The target is an N-6 DNA methylase from Nocardioides, or possibly one domain of it. Its site combines helices and loops, with aromatic and aliphatic side chains lying among several arginines.

Target sequence: MADERERTEALATAYEDRLVAELPDERRTRGAFYTPPGLVDWILDRALTRGASRVLDPACGTGHFLVAAARRLGDVRAVHGSDLDPEAVRIARLRLQAEDPTVPAEEIAARVRVADGLTAWEGERFDAVVGNPPFLGQLKRRTAGQRGGL

Starting antibody Fv: VH: QVQLVQSGAEVKKPGASVKVSCKASGYTIDDDPLNWVRQATGQGLEWMGGMLPPVDLEGYAQKFQGRVTMTTNTAISTAYMELSSLRSEDTAVYYCVRLGIGIVTAKFIQELGPWGQGTLVTVSS VL: QSVLTQPPSASGTPGQRVTISCSGSSSNIGRFGVSWYQQLPGTAPKLLIYSTIFRPSGVPDRFSGSKSGTSASLAIGGLQSEDEADYYCAASDIGSDEGAVFGGGTRLTVL

Folding the sequences together gives this model.
Amino acid sequence: MADERERTEALATAYEDRLVAELPDERRTRGAFYTPPGLVDWILDRALTRGASRVLDPACGTGHFLVAAARRLGDVRAVHGSDLDPEAVRIARLRLQAEDPTVPAEEIAARVRVADGLTAWEGERFDAVVGNPPFLGQLKRRTAGQRGGL
Amino acid sequence: QVQLVQSGAEVKKPGASVKVSCKASGYTIDDDPLNWVRQATGQGLEWMGGMLPPVDLEGYAQKFQGRVTMTTNTAISTAYMELSSLRSEDTAVYYCVRLGIGIVTAKFIQELGPWGQGTLVTVSS
Amino acid sequence: QSVLTQPPSASGTPGQRVTISCSGSSSNIGRFGVSWYQQLPGTAPKLLIYSTIFRPSGVPDRFSGSKSGTSASLAIGGLQSEDEADYYCAASDIGSDEGAVFGGGTRLTVL
């Protein structure tokens, strides 16, 4: 379980590294594609009300919010996501499978789809909708050596 | 009622610094992310930076890196943006903006607002 | 140069429908939702549309948003004289060091 988590997280990192490598040199920035872990926790503290059992990330990428939500809820069946990029969705599915190997892969695939998040979930209700918000994606954690000086 | 009230207009010389304040009422300044956006006269909107102090996050647009500092004083529910080494092209209206994050009927709302009323900073010799 | 491209102006007469476009790329509109802001003369911007299609409370349903691929649109139906304003689109961008990228704005004139 721990080894498989590490392997699938490495897939997410490699995917994100390829995205950075494909940018023009003048636009490359370290960490531009990562959601800061503190931001994920802050969003989930607000979005996951007591008793939440159906959570959606309609632009899930490689599944950072889905994995964090599944861990908090103790249930990979509680999280749902979509992304237009089939490679990102494949990685998100593998990461969720690593969280609970006992859940059939087809149940995870039904919950994490290659689709346009604006339309894929019409008619469905969710207890929370999460994801990387606009205006926050470029925030970074201050290092100890930079505290107060930045 | 959530409201952001900014400090008054300022006139500065090139090379000086300006510190704009943004006082929150109706919520605690650290409860939601806060952003700073500026608008030169007759021009579009430009994101400068943002912060979420409770989780020690901050970020600045590359063009302002090294010239901008954003801070808060939670005791008086006030945020500050300081821009140094001012140039004439820094003449603009500066806004503080809350990123409101909440849940309405199974929807997670992420929206800029309210905005402060804006602070005109004029840089001239 | 703004990262998102909007026409600099648009116009219509009362009662007409006007559409304002916002062109981006796969690094922004193609991946993320689009927000739209209205700025009346002498005021701060006000949110009209978030997550491409949703209206906050208090925004009339004659304002609607959509996107296709890397382009987004704001539609204003039943145009009224008070709709005369500047309109901005915004989105996140994976290749930018900015928290958001904005369009250059569209000045809507109601004739």
């Amino acid at each position: 379980m721990a080894d498989e988590r590490e392997r699938t997280e490495a897939l997410a990192t490699a995917y994100e590294d390829r995205l950075v490598a494909e940018l023009p040199d003048e636009r490359r920035t370290r960490g531009a594609f990562y959601t800061p872990p503190g931001l994920v926790d802050w969003i989930l503290d607000r979005a996951l009300t007591r008793g939440a059992s159906r959570v959606l990330d309609p632009a899930c990428g490689t599944g950072h919010f889905l994995v964090a939500a599944a861990r908090r809820l103790g249930d990979v069946r509680a999280v749902h996501g979509s992304d237009l990029d089939p490679e990102a969705v494949r990685i998100a599915r593998l990461r969720l499978q690593a969280e609970d190997p006992t859940v059939p892969a087809e149940e995870i695939a039904a919950r994490v789809r290659v689709a346009d998040g604006l339309t894929a979930w019409e008619g469905e209700r969710f207890d929370a909708v999460v994801g990387n918000p606009p205006f926050l994606g470029q925030l970074k954690r201050r290092t100890a050596g930079q505290r107060g000086g930045l | 009622q959530v409201q952001l009230v900014q400090s008054g207009a300022e006139v500065k010389k090139p090379g000086a610094s300006v510190k704009v304040s943004c006082k929150a009422s109706g919520y605690t300044i650290d409860d939601d992310p806060l952003n700073w956006v500026r608008q030169a006269t007759g021009q579009g909107l430009e994101w400068m930076g943002g912060m979420l102090p409770p989780v020690d996050l901050e970020g600045y647009a590359q063009k302002f890196q090294g010239r901008v500092t954003m801070t808060t004083n939670t005791a008086i529910s006030t945020a500050y943006m300081e821009l140094s080494s001012l140039r004439s092209e820094d003449t603009a209206v500066y806004y503080c903006v809350r990123l409101g994050i909440g849940i309405v009927t199974a929807k997670f709302i992420q929206e800029l607002g309210p905005w402060g009323q804006g602070t005109l900073v004029t840089v001239s010799s | 140069q703004s990262v998102l491209t909007q026409p600099p102006s648009a116009s219509g007469t009362p009662g007409q429908r006007v559409t304002i476009s916002c062109s981006g790329s796969s690094s922004n509109i193609g991946r993320f939702g689009v927000s739209w802001y209205q700025q009346l003369p002498g005021t701060a911007p006000k949110l009209l549309i978030y997550s491409t299609i949703f209206r906050p409370s208090g925004v009339p349903d004659r304002f609607s948003g959509s996107k296709s691929g890397t382009s987004a649109s704001l539609a204003i139906g039943g145009l009224q004289s008070e709709d005369e304003a500047d309109y901005y689109c915004a989105a996140s961008d994976i290749g930018s060091d900015e928290g958001a990228v904005f369009g250059g704005g569209t000045r809507l004139t109601v004739l």

Binder residues are marked HC (heavy chain) or LC (light chain) and numbered sequentially along each chain; unmarked residues are the target's. All structures and binding outcomes here are computational estimates, and none has been measured.

## Candidate 1

The starting design, the first incumbent, receives HC Gly100Pro/Ala106Arg/Lys107Glu and LC Gly99Leu. HC Gly100 has no steady contact, HC Ala106 rests on Phe126 and Asp127, and HC Lys107 grazes Val129. LC Gly99 shares a backbone hydrogen bond with Phe135.

Computed binding goes down, and no reliable pose emerges. Replacing the flexible glycines may distort their loops.

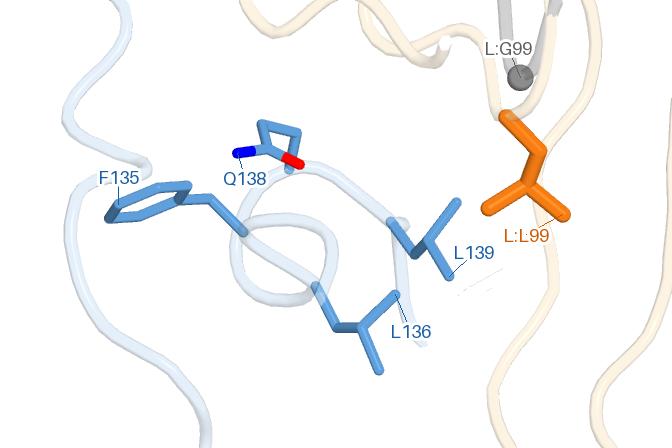
LC Gly99Leu near Phe135 and Gln138, with the old residue gray, the new orange and the target blue. The close-ups each come from a single predicted structure, whose polar contacts are dashed; the text follows the consensus of the predictions, so the two can differ.

## Candidate 2

HC Ala106Ser/Gln110Glu alters CDR-H3, where the alanine meets Phe126 and Asp127 and the glutamine lies against Pro133 and Pro134.

The pair is predicted to be tolerated, without enough benefit to be kept. HC Ser106 hydrogen-bonds to the backbone of Asp127 and Val129, and HC Glu110 to that of Phe135 and Leu136. The cost of burying polar groups, and a lost bond between HC Asp31 and Arg46, may offset these gains.

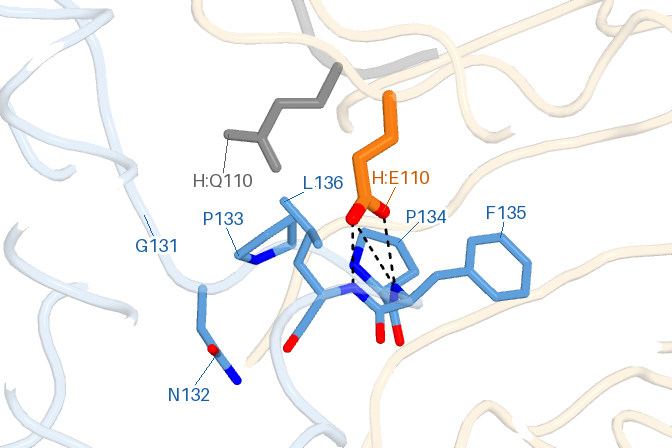
HC Gln110Glu beside Pro133, Phe135 and Leu136.

## Candidate 3

In HC Leu52Asn/Ile101Val with LC Gly95Asn, both original HC residues lean on Trp42, while the glycine skims Leu23 and Arg27.

The edits are predicted to weaken binding. The new contacts are uncertain, but a polar asparagine plausibly suits the tryptophan ring less well than leucine.

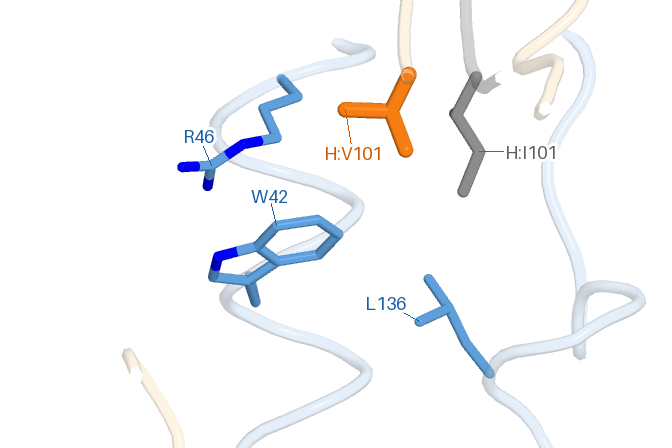
HC Ile101Val with Trp42, Arg46 and Leu136.

## Candidate 4

HC Asp32Ile and LC Asp93Ser remove two carboxylates. HC Asp32 brushes Trp42 and Arg46; LC Asp93 forms a salt bridge with Arg27 and a backbone hydrogen bond to Gln138.

This is expected to reduce affinity, and the pose is unresolved. Less negative charge facing an arginine-rich surface is a possible cause.

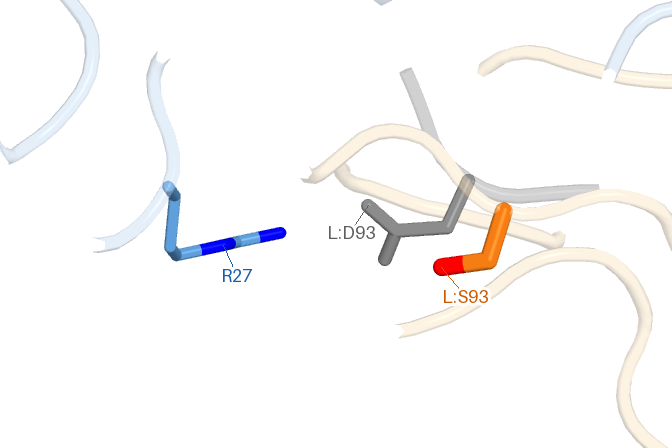
LC Asp93Ser near Arg27.

## Candidate 5

The edits are HC Asp32Val/Glu58Asp/Leu112Trp. HC Asp32 lightly touches Trp42 and Arg46, HC Glu58 pairs with the charge of Arg142 and the backbone of Lys140, and HC Leu112 contacts Phe135.

Computed binding falls. Tryptophan might crowd Phe135, but without a dependable structure the cause stays open.

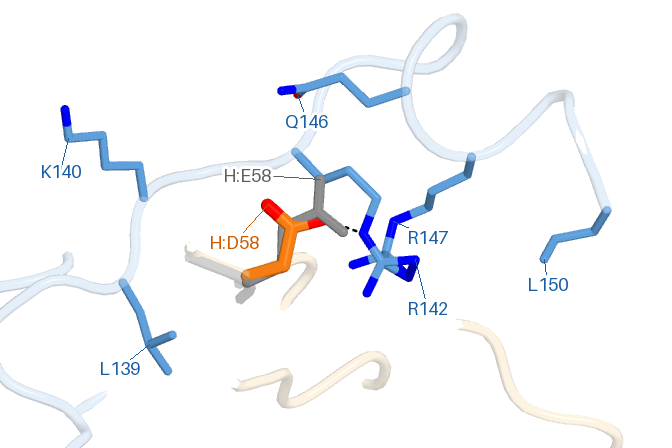
HC Glu58Asp near Lys140, Arg142 and Arg147.

## Candidate 6

HC Asp31Met/Leu99Ser accompanies LC Glu98Leu. The HC Asp31 backbone bonds to Arg46, HC Leu99 covers Pro133 and Leu136, and LC Glu98 just reaches Gln138.

The combination is predicted to be damaging and cannot be placed with confidence. Serine is probably too small and polar to replace the leucine's packing, though the lost charges may also matter.

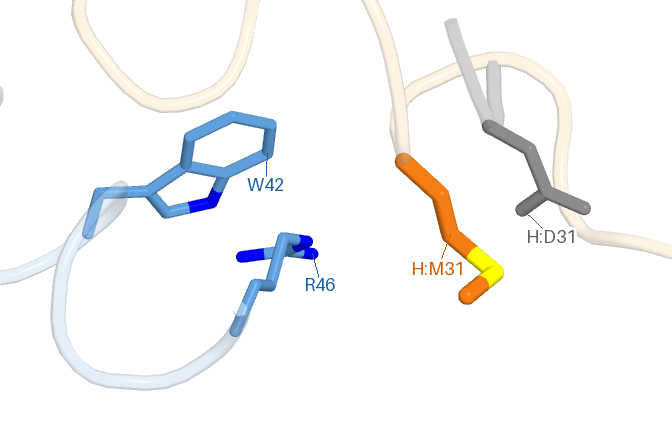
HC Asp31Met beside Trp42 and Arg46.

## Candidate 7

HC Leu57Val/Glu58Met joins LC Ser92Met/Gly99Trp. HC Leu57 nestles among Pro36, Leu39 and Leu139 through Arg141, while HC Glu58 pairs with Arg142. LC Ser92 grazes Pro133 through Phe135, and LC Gly99 bonds to the Phe135 backbone.

Computed binding drops sharply, leaving no trustworthy pose. Shortening a well-surrounded leucine, removing a salt bridge and adding bulk to CDR-L3 could each contribute.

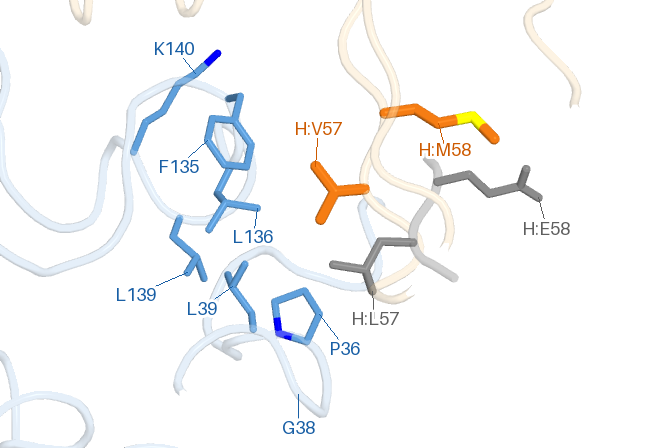
HC Leu57Val/Glu58Met with Pro36, Leu39, Leu139 and Lys140.

## Candidate 8

HC Pro33Trp/Gly59Ile replaces a CDR-H1 proline lying against Trp42 and Leu136, and a CDR-H2 glycine at the edge of Gln138 and Leu139.

The change is predicted to diminish binding. Its geometry is uncertain, but the larger side chains may lack room.

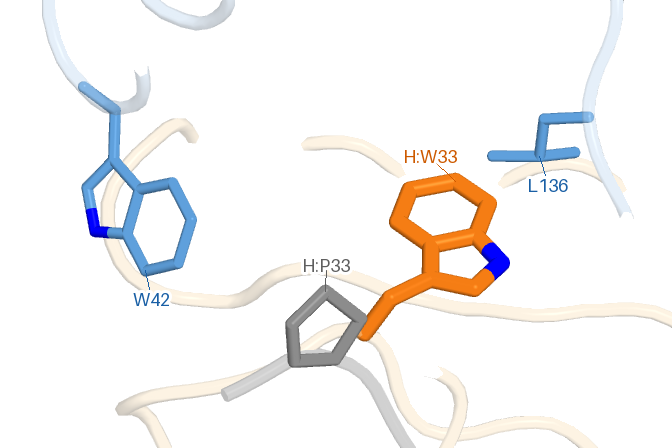
HC Pro33Trp near Trp42 and Leu136.

## Candidate 9

HC Leu57Asp/Glu58Trp/Ala106Trp changes the leucine between Leu39 and Leu139, the glutamate paired with Arg142, and the alanine on Phe126 and Asp127.

These edits are expected to reduce affinity greatly, and no convincing complex forms. A carboxylate in the leucine's largely nonpolar niche is probably costly, although either tryptophan could also interfere.

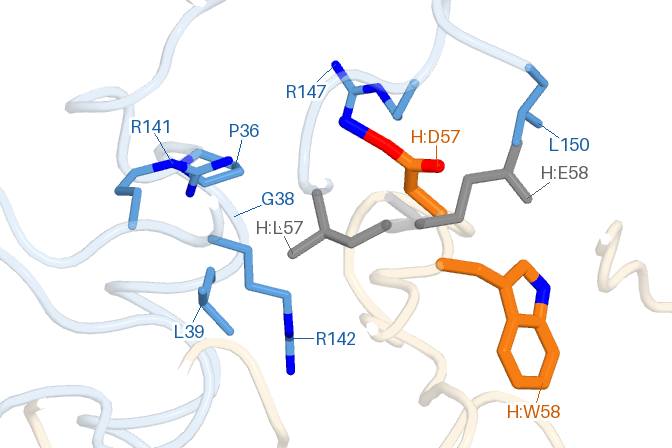
HC Leu57Asp/Glu58Trp with Pro36, Leu39, Arg141 and Arg142.

## Candidate 10

HC Ala106Asn/Lys107Ile/Phe108Leu/Gln110Asp alters a stretch of CDR-H3. The alanine contacts Phe126 and Asp127, the lysine skims Val129, the phenylalanine meets Ile43 and Val129, and the glutamine rests on Pro133 and Pro134.

Computed binding goes up, and this becomes the incumbent. In a shifted pose, HC Asn106 and HC Leu108 pair backbone to backbone with Val129. HC Ile107 packs against that valine, and HC Leu108 against Ile43 and Ala47. HC Asp110 hydrogen-bonds to the backbone of Phe135 and Leu136, near a helix start, where exposed amides generally welcome a carboxylate. Similar bonds bring no net gain in candidate 2, so the benefit may depend on the accompanying packing or the shorter acid.

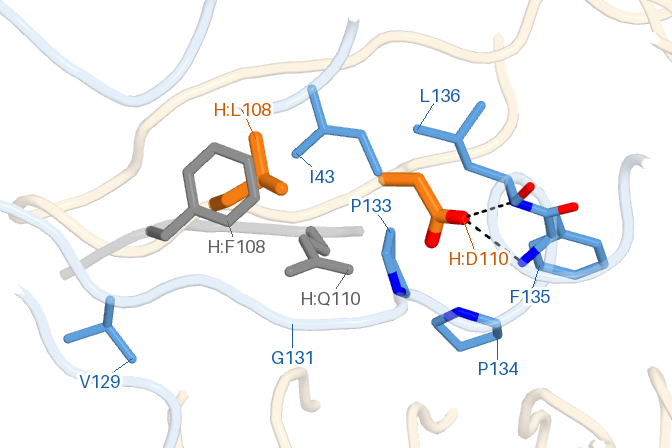
HC Phe108Leu/Gln110Asp with Ile43, Val129, Phe135 and Leu136.

## Candidate 11

HC Ile107Asp/Asp110Gly/Leu112Gly comes with LC Ala100Tyr. In the incumbent, HC Ile107 covers Val129, HC Asp110 bonds to the helix start and HC Leu112 touches Phe135. LC Ala100 has no steady partner.

The set is predicted to weaken binding severely. The pose moves and all three HC positions lose steady contact, which LC Tyr100 on Phe135 apparently cannot make up for.

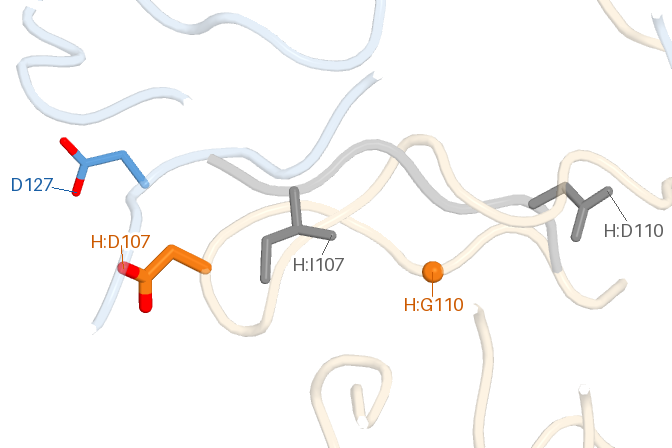
HC Ile107Asp/Asp110Gly with Asp127, the old binder superimposed on the new pose.

## Candidate 12

HC Ile101Lys/Leu108Ile affects an isoleucine on Trp42 and Leu136, and a leucine that contacts Ile43 and Ala47 while bonding to the Val129 backbone.

Computed binding goes down steeply, with no credible pose. Lysine may be repelled by nearby Arg46, and isoleucine, branching closer to the backbone, may fit poorly in leucine's place.

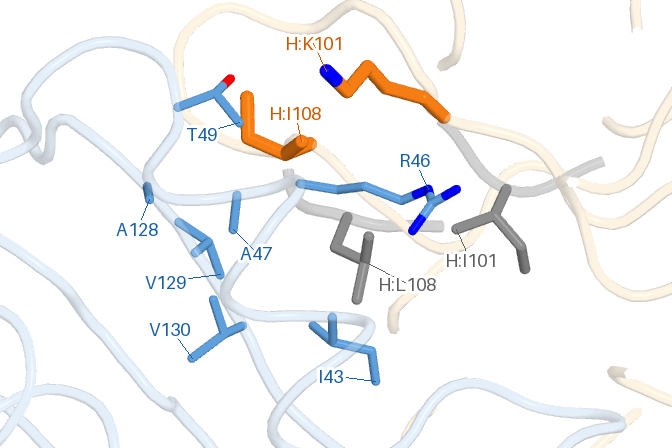
HC Ile101Lys/Leu108Ile near Ile43, Arg46, Ala47 and Val129.

## Candidate 13

HC Ile103Val trims a side chain resting on Ala47, and LC Gly95Asn changes a residue with no lasting contact.

Together they are predicted to strengthen binding, and both carry forward. The valine retains Ala47, while the asparagine only brushes Arg141. As the pose shifts, HC Val55 gains Gly38 and Leu39, and LC Phe32 gains Pro134, while some contacts with Arg142 and Arg27 disappear. The edited residues' own contacts explain little; the gain may come from this resettling.

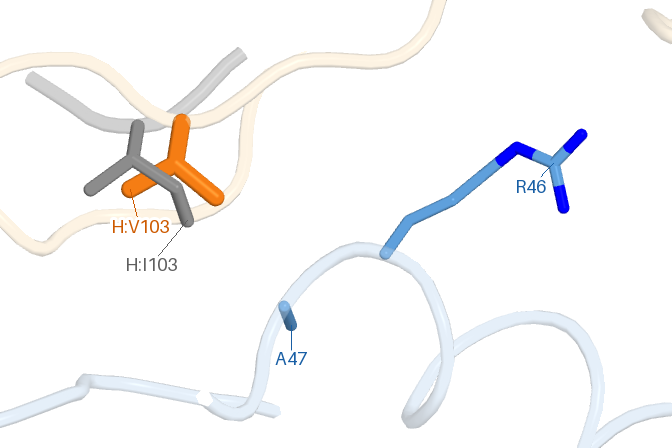
HC Ile103Val beside Arg46 and Ala47.

## Candidate 14

HC Asp56Gln/Glu58Asp is paired with LC Ile94Leu. HC Asp56 grazes Thr143, HC Glu58 now hydrogen-bonds to Gln146, and the LC Ile94 backbone bonds to Arg141.

Computed binding holds about level, so the incumbent stays. HC Gln56 makes no steady contact and LC Leu94 only faint ones, but the backbones of HC Asp58 and HC Tyr60 bond to Thr143 and Arg142, respectively. This polar edge seems able to trade hydrogen bonds.

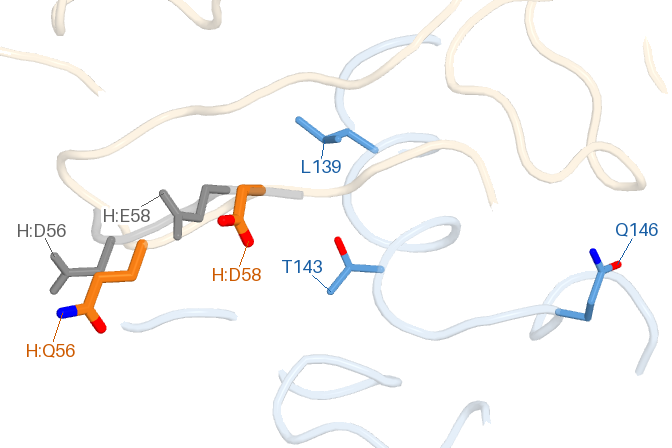
HC Asp56Gln/Glu58Asp with Leu139, Thr143 and Gln146.

## Candidate 15

The edits are HC Asp31Glu/Leu108Arg and LC Ser35Asp. HC Asp31 bonds through its backbone to Arg46, HC Leu108 sits against Ala47 and Pro133, and LC Ser35 skims Phe135.

They are predicted to be highly damaging. In an altered pose, HC Glu31 keeps the bond and LC Asp35 meets Pro134, but HC Arg108 scarcely reaches Arg46 and Thr49. Exchanging nonpolar packing for a positive charge near Arg46 is a likely liability.

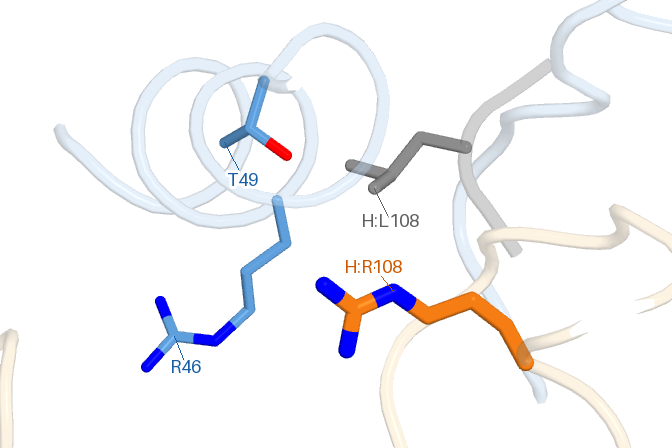
HC Leu108Arg with Arg46 and Thr49, the old binder superimposed on the new pose.

## Candidate 16

HC Asp56Ser/Leu57Phe/Val103Ile joins LC Ser92Leu. HC Asp56 brushes Thr143, HC Leu57 contacts Leu39, Leu139 and Lys140, and HC Val103 meets Ala47. LC Ser92 lies on Pro134 and Phe135, bonding to the proline's backbone.

A large loss of affinity is expected. The pose shifts, leaving HC Phe57 on Pro36 alone and LC Leu92 on Pro134 alone. HC Ser56 has no steady partner, while HC Ile103 keeps Ala47. The new phenylalanine and leucine may be too large for their niches.

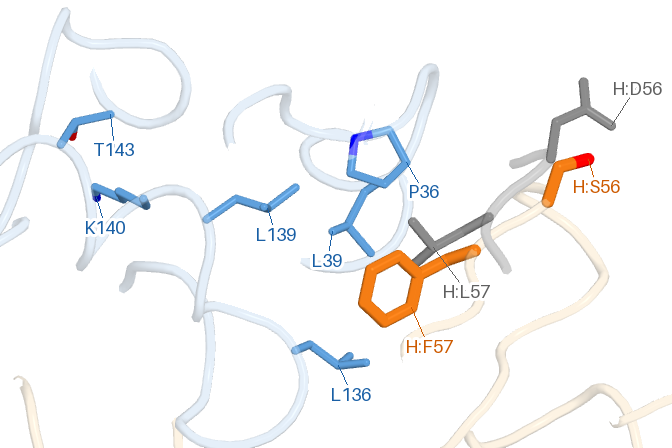
HC Asp56Ser/Leu57Phe with Pro36, Leu39, Leu139 and Thr143.

## Candidate 17

HC Ile101Val/Glu111Phe accompanies LC Ser92Ala. HC Ile101 leans on Trp42 and Arg46, HC Glu111 lacks a steady contact, and LC Ser92 bonds to Pro134 and touches Phe135.

The edits are predicted to boost binding and are kept. HC Val101 retains Trp42, HC Phe111 grazes Phe135, and HC Leu108 gains Arg46. LC Ala92 packs against Pro134 and Phe135 without the hydrogen bond. These modest changes do not clearly explain the gain, though less polar surroundings may suit Phe135.

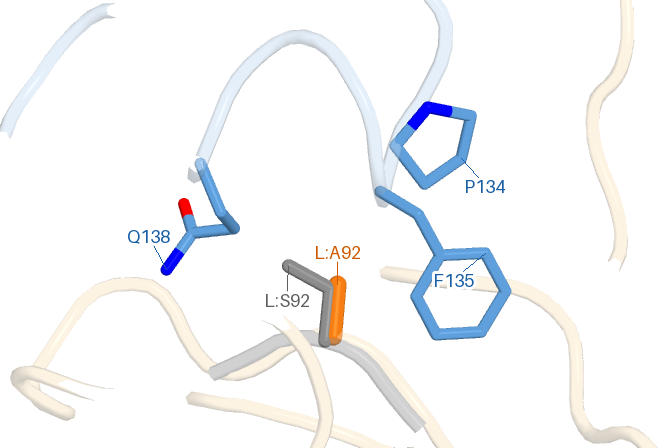
LC Ser92Ala beside Pro134, Phe135 and Gln138.

## The resulting design

Candidate 17 is the best overall and also carries the edits of candidates 10 and 13. Its computed binding is far better than the starting design's, and its interface is predicted with moderate confidence.

Final sequences: VH: QVQLVQSGAEVKKPGASVKVSCKASGYTIDDDPLNWVRQATGQGLEWMGGMLPPVDLEGYAQKFQGRVTMTTNTAISTAYMELSSLRSEDTAVYYCVRLGVGVVTNILIDFLGPWGQGTLVTVSS VL: QSVLTQPPSASGTPGQRVTISCSGSSSNIGRFGVSWYQQLPGTAPKLLIYSTIFRPSGVPDRFSGSKSGTSASLAIGGLQSEDEADYYCAAADINSDEGAVFGGGTRLTVL

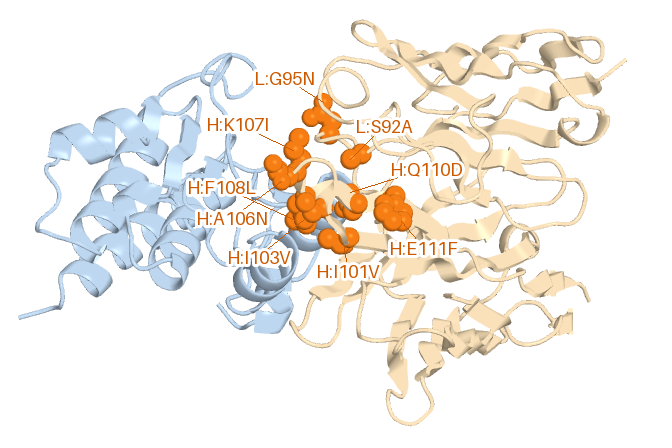
The final complex, with the target pale blue, the binder pale orange and side chains that differ from the start as orange spheres.

Because every candidate combines edits, preferences at single positions remain inferences. The predictions favor a CDR-H3 that follows the target's loop, with HC Asn106 pairing with the Val129 backbone, nonpolar HC Ile107 and HC Leu108 covering Val129, Ile43 and Ala47, and HC Asp110 accepting backbone hydrogen bonds from Phe135 and Leu136.

Around Trp42 they favor compact nonpolar residues: HC Pro33, HC Leu52, HC Val55 and HC Val101. The other edits of candidate 3 both appear in the final design, which casts suspicion on HC Leu52Asn. They also favor leucine at HC 57, between Leu39 and Leu139, and a small residue at LC 92 against Pro134 and Phe135.

The predictions disfavor positive charge at HC 101 or HC 108, polar replacements for packing leucines, and added bulk at HC 33, HC 57, LC 92 or LC 99.